The target was the ribosomal processing cysteine protease Prp from Eubacteriales.

Target sequence: MEQKSRQAVWRVYRSISMLSIQIEWSKEKFELNVVGHAGYAEHGKDIVCAAVSVIVGMLANEIENHEEMYPGQQVEVKSGLAMIHTAYRSKLRANIVFGMVVDALLALEEQYPEYIKILISKTMGVWG

Starting nanobody, numbered sequentially along the chain: EVQLVESGGGLVQAGGSLRLSCVASGIVLGFDGFAWYRQPPGNERDWVATIWMDGTLTADSVKGRFTVSRDNAKNTLYLQMNSLEPEDTATYYCWDFIYFIWGQGTLVTVSS

All structures and changes in binding were predicted by computer, and none was measured.

## Mutant 1

With the binder's glycine 33 to glutamate (CDR1) and aspartate 54 to glutamate (CDR2), predicted binding suffered greatly. Gly33 had only grazed target Val35, and Asp54 target Ser79. The mutant could not be placed reliably on the target. A long, charged side chain may fit poorly beside the hydrophobic Val35, but the two effects could not be separated. The starting nanobody remained the working design.

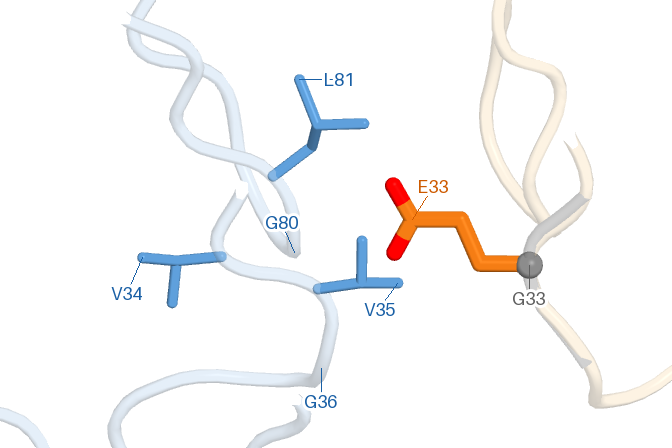
Glycine 33 to glutamate, overlaid on the earlier pose near target Val35 and Leu81, with the old side chain gray, the new one orange and target residues blue. The close-ups each come from a single predicted structure, whose polar contacts are dashed; the description keeps to bonds found in a majority of the models.

## Mutant 2

Edited by aspartate 54 to isoleucine and leucine 57 to phenylalanine, both in CDR2, the binder was predicted to bind far less strongly. Leu57 had rested against target Glu76, Lys78, Leu81 and Met83. Again no reliable complex emerged. The rigid ring may have crowded that patch, or the loss of Asp54, common to both mutants so far, may have mattered. Neither substitution was kept.

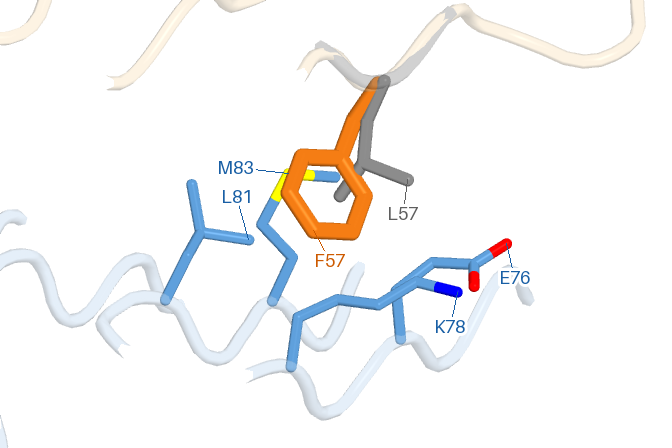
Leucine 57 to phenylalanine, overlaid on the earlier pose beside target Glu76, Lys78, Leu81 and Met83.

## Mutant 3

Glycine 33 to arginine with phenylalanine 100 to methionine (CDR3) reduced predicted affinity sharply. The binder's Phe100 had covered target Ser20, Lys117, Ile118 and Leu119, and the mutant had no dependable binding arrangement. Exchanging that flat ring for a flexible chain could have been costly, as could placing another long, charged residue near target Val35. The pair was discarded.

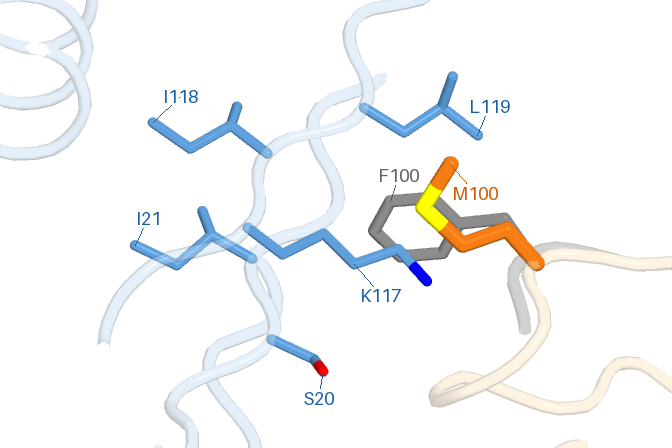
Phenylalanine 100 to methionine, overlaid on the earlier pose near target Ser20, Lys117, Ile118 and Leu119.

## Mutant 4

Introducing tryptophan 52 to phenylalanine (CDR2) and tyrosine 99 to glycine (CDR3) raised the binder's predicted affinity. Trp52 had touched target Lys78, Gly80 and Leu81 and hydrogen-bonded to the backbone of Ser79. Phe52 retained only Lys78 and Leu81, while Gly99, like the tyrosine, merely brushed target Lys117. These contacts did not explain the gain. Both substitutions entered the working design.

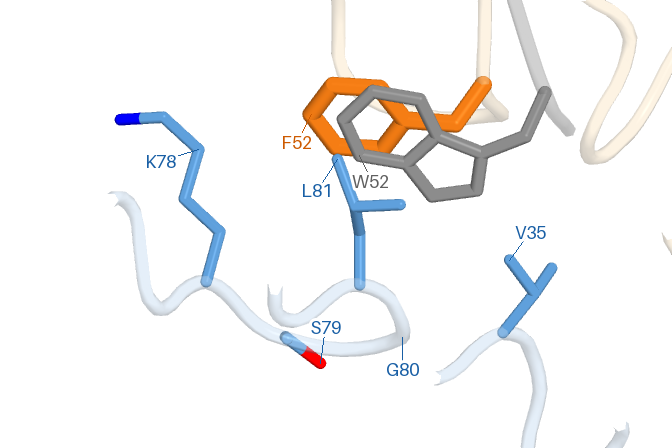
Tryptophan 52 to phenylalanine beside target Lys78, Ser79, Gly80 and Leu81.

## Mutant 5

Taken together, phenylalanine 52 to leucine and phenylalanine 100 to leucine were predicted to bind the target much less tightly than the working design. Leu52 kept target Leu81 but lost Lys78, and Leu100 lost target Ile118. The binder moved, its Asp54 forming a salt bridge with target Lys78 and its Ile98 switching a backbone hydrogen bond from target Lys117 to Ser20. These new bonds apparently could not replace the surface covered by two rings, and both phenylalanines stayed.

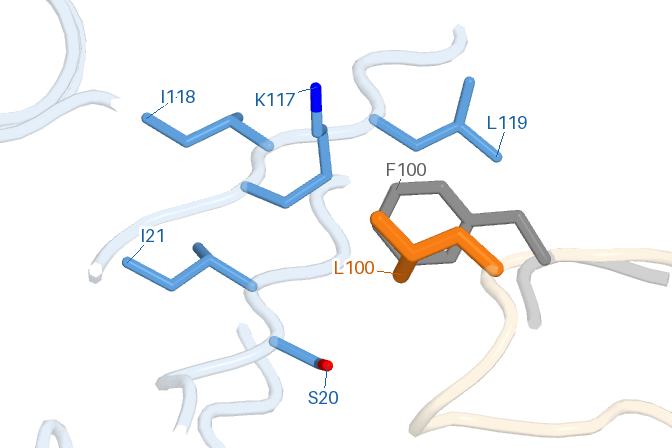
Phenylalanine 100 to leucine near target Ser20, Lys117, Ile118 and Leu119.

## Mutant 6

With the working design as the baseline, phenylalanine 52 to serine and phenylalanine 97 to leucine (CDR3) lowered predicted affinity greatly. Leu97 preserved the contacts with target Gln22, Asn33 and Val35, but the small, polar Ser52 lost target Lys78 and hardly reached Leu81. The binder settled differently, gaining a few contacts elsewhere but breaking the salt bridge from its Arg45 to target Glu24. Position 52 seemed the likelier cause, and the mutant was set aside.

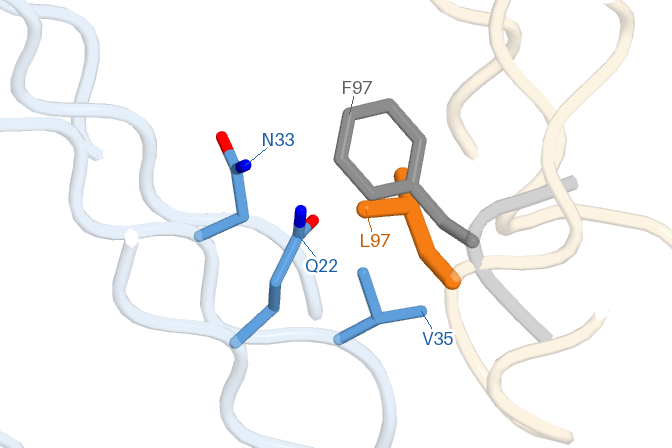
Phenylalanine 97 to leucine beside target Gln22, Asn33 and Val35.

## Mutant 7

With glycine 33 to alanine and phenylalanine 97 to leucine, predicted binding was essentially unaffected. The methyl group of Ala33 made a firm contact with target Val35, whereas Leu97 kept target Asn33 and Val35 but lost Gln22. The binder's Ile98 and Phe100 also reached target Arg14 and Ile21, respectively. Gains and losses may have cancelled, and the result supported Ser52 as the main liability in mutant 6. The working design was unchanged.

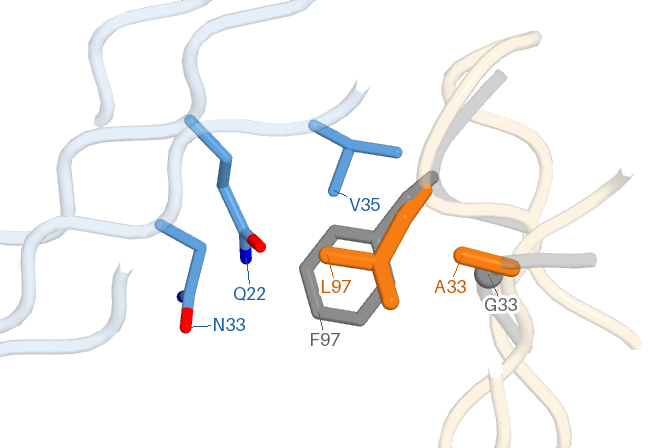
Phenylalanine 97 to leucine and glycine 33 to alanine, with target Gln22, Asn33 and Val35.

## Mutant 8

Edited by threonine 50 to valine (CDR2) and isoleucine 98 to tyrosine (CDR3), the binder was expected to bind much less strongly. Val50 added target Met83 to its contact with Leu81. Tyr98 kept the backbone bond to target Lys117, reached Arg14, Met18, Ser20 and Val35, and hydrogen-bonded to the Met18 backbone.

The binder was displaced, however. Its Phe52 lost target Lys78, its Leu57 lost Met83, and its Thr58 lost a backbone hydrogen bond to Gln74. The new contacts seemingly came at the expense of the CDR2 grip, and neither substitution was retained.

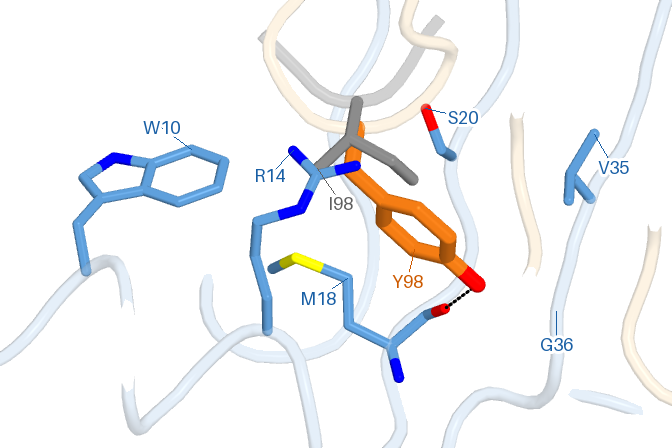
Isoleucine 98 to tyrosine among target Arg14, Met18, Ser20 and Val35.

## Mutant 9

Phenylalanine 52 to leucine with isoleucine 98 to valine was predicted to be an affinity-reducing change. Val98 maintained the backbone bond to target Lys117, but Leu52 again failed to reach Lys78. As the binder repositioned, its Phe100 gained target Ile21 and its Arg45 lost the salt bridge to Glu24. The mutant was dropped, adding to the evidence that position 52 favored an aromatic ring.

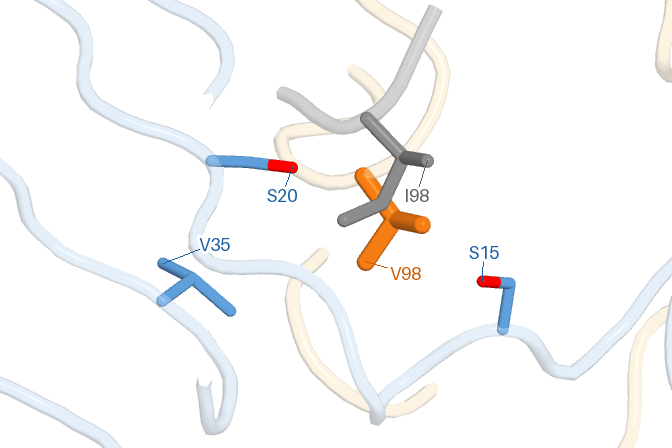
Isoleucine 98 to valine near target Ser15, Ser20 and Val35.

## Mutant 10

Introducing leucine 29 to valine and glycine 33 to alanine into CDR1 raised predicted affinity. Leu29 had made no consistent contact, whereas Val29 lightly touched target Val9 and Arg11. Ala33 again sat against target Val35, and the binder's position adjusted so that its Leu57 left target Leu81. The methyl group plausibly filled a small hydrophobic gap, although alanine was never tested alone. Both substitutions joined the working design.

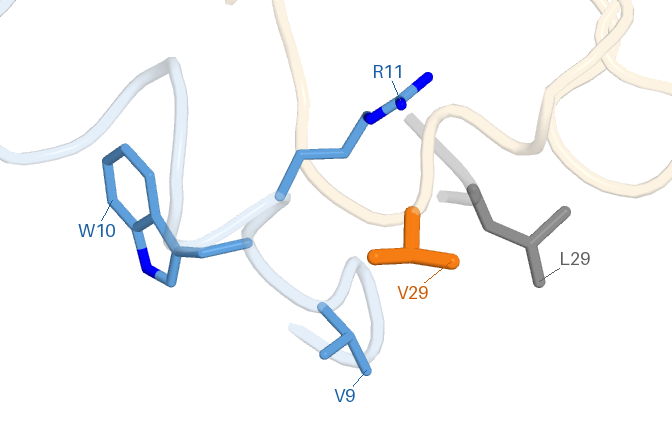
Leucine 29 to valine near target Val9, Trp10 and Arg11, with the previous binder overlaid on the new pose.

## Mutant 11

Taken as a pair, isoleucine 27 to tyrosine and valine 29 to aspartate, both in CDR1, were predicted to bind about as tightly as the working design. Ile27 had skimmed target Arg11, and Val29 both Val9 and Arg11. Neither replacement held a lasting contact, and the binder moved on the target. Those light touches apparently contributed little. The substitutions were not adopted.

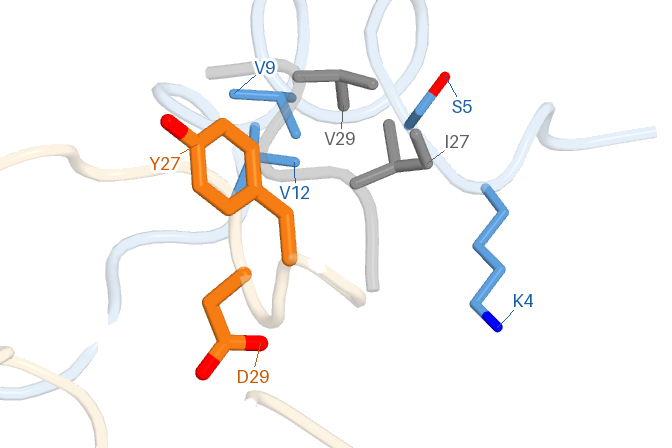
Valine 29 to aspartate and isoleucine 27 to tyrosine near target Lys4, Ser5, Val9 and Val12, with the previous binder overlaid on the new pose.

## Mutant 12

Relative to the working design, isoleucine 27 to tyrosine with phenylalanine 97 to serine lowered predicted affinity substantially. Tyr27 again stayed clear of the target. Phe97 had lain across target Gln22, Asn33 and Val35, but Ser97 only grazed Ser20 and Val35. In the altered complex, the binder's Trp47 reached target Gln74 while its Asp60 lost a hydrogen bond to that residue. Since Tyr27 had been tolerated before, lost hydrophobic bulk at position 97 was the probable cause. The pair was rejected.

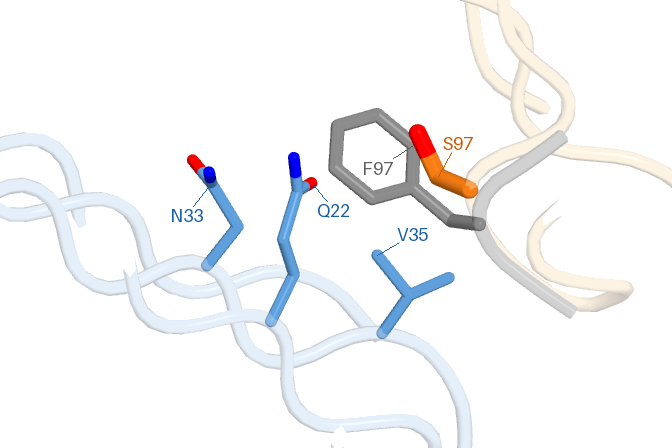
Phenylalanine 97 to serine beside target Gln22, Asn33 and Val35.

## Mutant 13

With methionine 53 to leucine and leucine 57 to glutamine in CDR2, predicted binding suffered severely. Position 53 made no persistent contact in either form, and Gln57 touched target Glu76 and Met83 as leucine had. The binder shifted, its Phe97 gaining a backbone hydrogen bond to target Ser20. The contacts did not account for the loss, though a polar amide may suit the hydrophobic Met83 poorly. Neither substitution was carried forward.

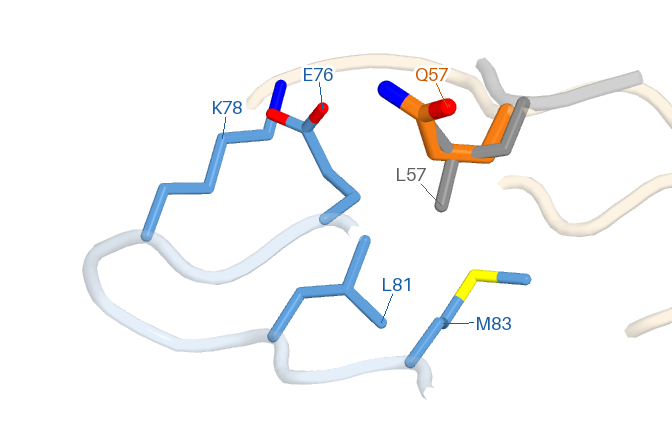
Leucine 57 to glutamine near target Glu76, Lys78, Leu81 and Met83.

## Mutant 14

Edited by valine 29 to proline and aspartate 32 to isoleucine in CDR1, the binder was predicted to bind about as strongly as before. Pro29 gave up the faint contacts with target Val9 and Arg11, and position 32 engaged the target with neither side chain. Although the binder's placement changed, both positions appeared peripheral. The working design stood.

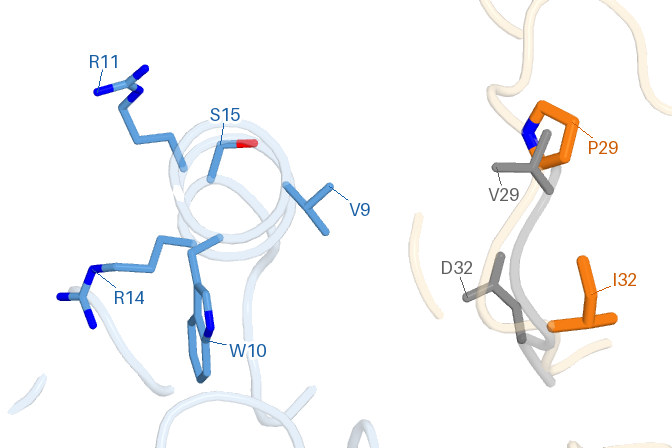
Valine 29 to proline and aspartate 32 to isoleucine near target Val9, Arg11 and Arg14.

## Mutant 15

Isoleucine 27 to tyrosine with methionine 53 to asparagine was affinity-neutral in the prediction. Tyr27 lost the slight contact with target Arg11, and Asn53, like methionine, formed no stable contact. This tolerance at position 53 suggested that Gln57 had driven the loss in mutant 13. The pair was not kept.

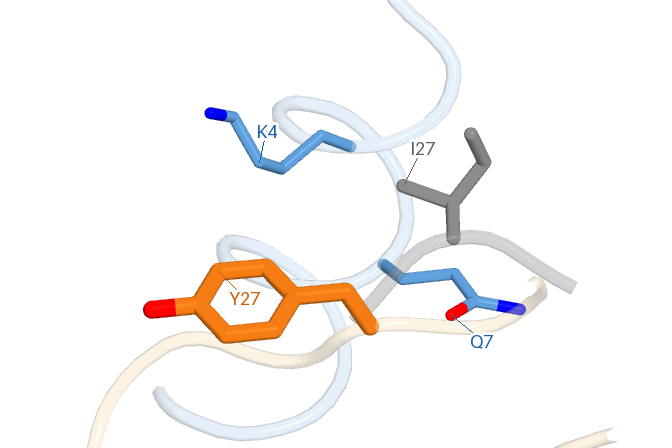
Isoleucine 27 to tyrosine near target Lys4 and Gln7, with the previous binder overlaid on the new pose.

## Mutant 16

Introducing alanine 33 to valine and threonine 58 to serine (CDR2) lowered predicted affinity. Val33 still met target Val35, and Ser58 kept the backbone hydrogen bond to target Gln74, so the contacts offered no explanation. Valine may have been too bulky, or serine may have supported the local backbone less well than the branched threonine. Both were discarded.

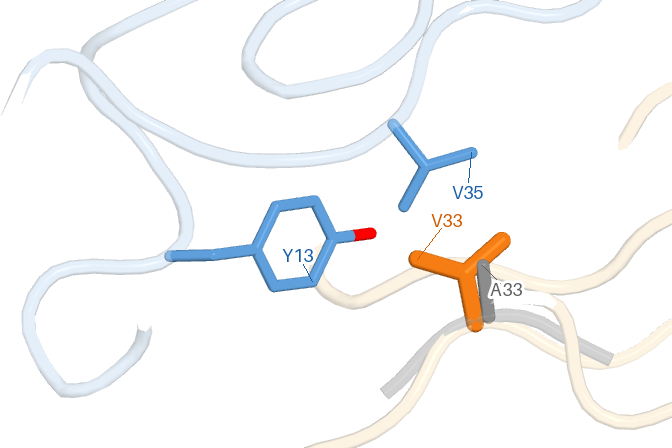
Alanine 33 to valine beside target Tyr13 and Val35.

## The final design

Mutant 10 was the best design overall, with far stronger predicted binding than the start and a confidently modelled interface. It carried leucine 29 to valine, glycine 33 to alanine, tryptophan 52 to phenylalanine and tyrosine 99 to glycine.

Final sequence: EVQLVESGGGLVQAGGSLRLSCVASGIVVGFDAFAWYRQPPGNERDWVATIFMDGTLTADSVKGRFTVSRDNAKNTLYLQMNSLEPEDTATYYCWDFIGFIWGQGTLVTVSS

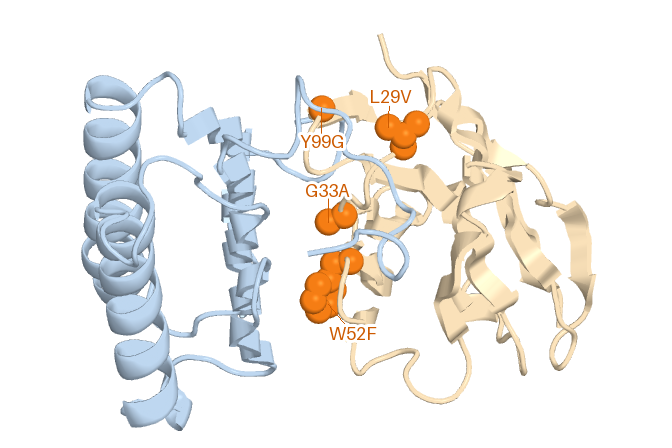
The whole final complex, with the target pale blue, the binder pale orange and side chains differing from the start as orange spheres.

## What the predictions favored

The binder lay mainly across the target's strands, and the predictions favored hydrophobic side chains of well-matched size there. In CDR2, these were Phe52 against target Lys78 and Leu81, and Leu57 against Glu76 and Met83. In CDR3, position 97 called for phenylalanine, or possibly leucine, over target Asn33 and Val35, and Phe100 was preferred along Ser20, Ile21 and Lys117 to Leu119. Position 33 in CDR1 fared best as alanine beside target Val35. Because substitutions came in pairs, these preferences were inferences.

Other modelled contacts came from residues that were never varied. The binder's Arg45 and Asp46 formed salt bridges with target Glu24 and Lys29, respectively, its Tyr37 and Trp95 hydrogen-bonded to Gln22, and its Trp47 lay against Met83 and His85. Binder Asp60 joined the backbone of Thr58 in holding target Gln74.

Binder positions 27, 29, 32 and 53 appeared permissive. The predictions argued against residues larger than alanine at 33, polar replacements at 52, 57 or 97, and removal of the rings at 52 or 100. They also disfavored added bulk around position 98 when its new contacts came with a loss of the CDR2 grip.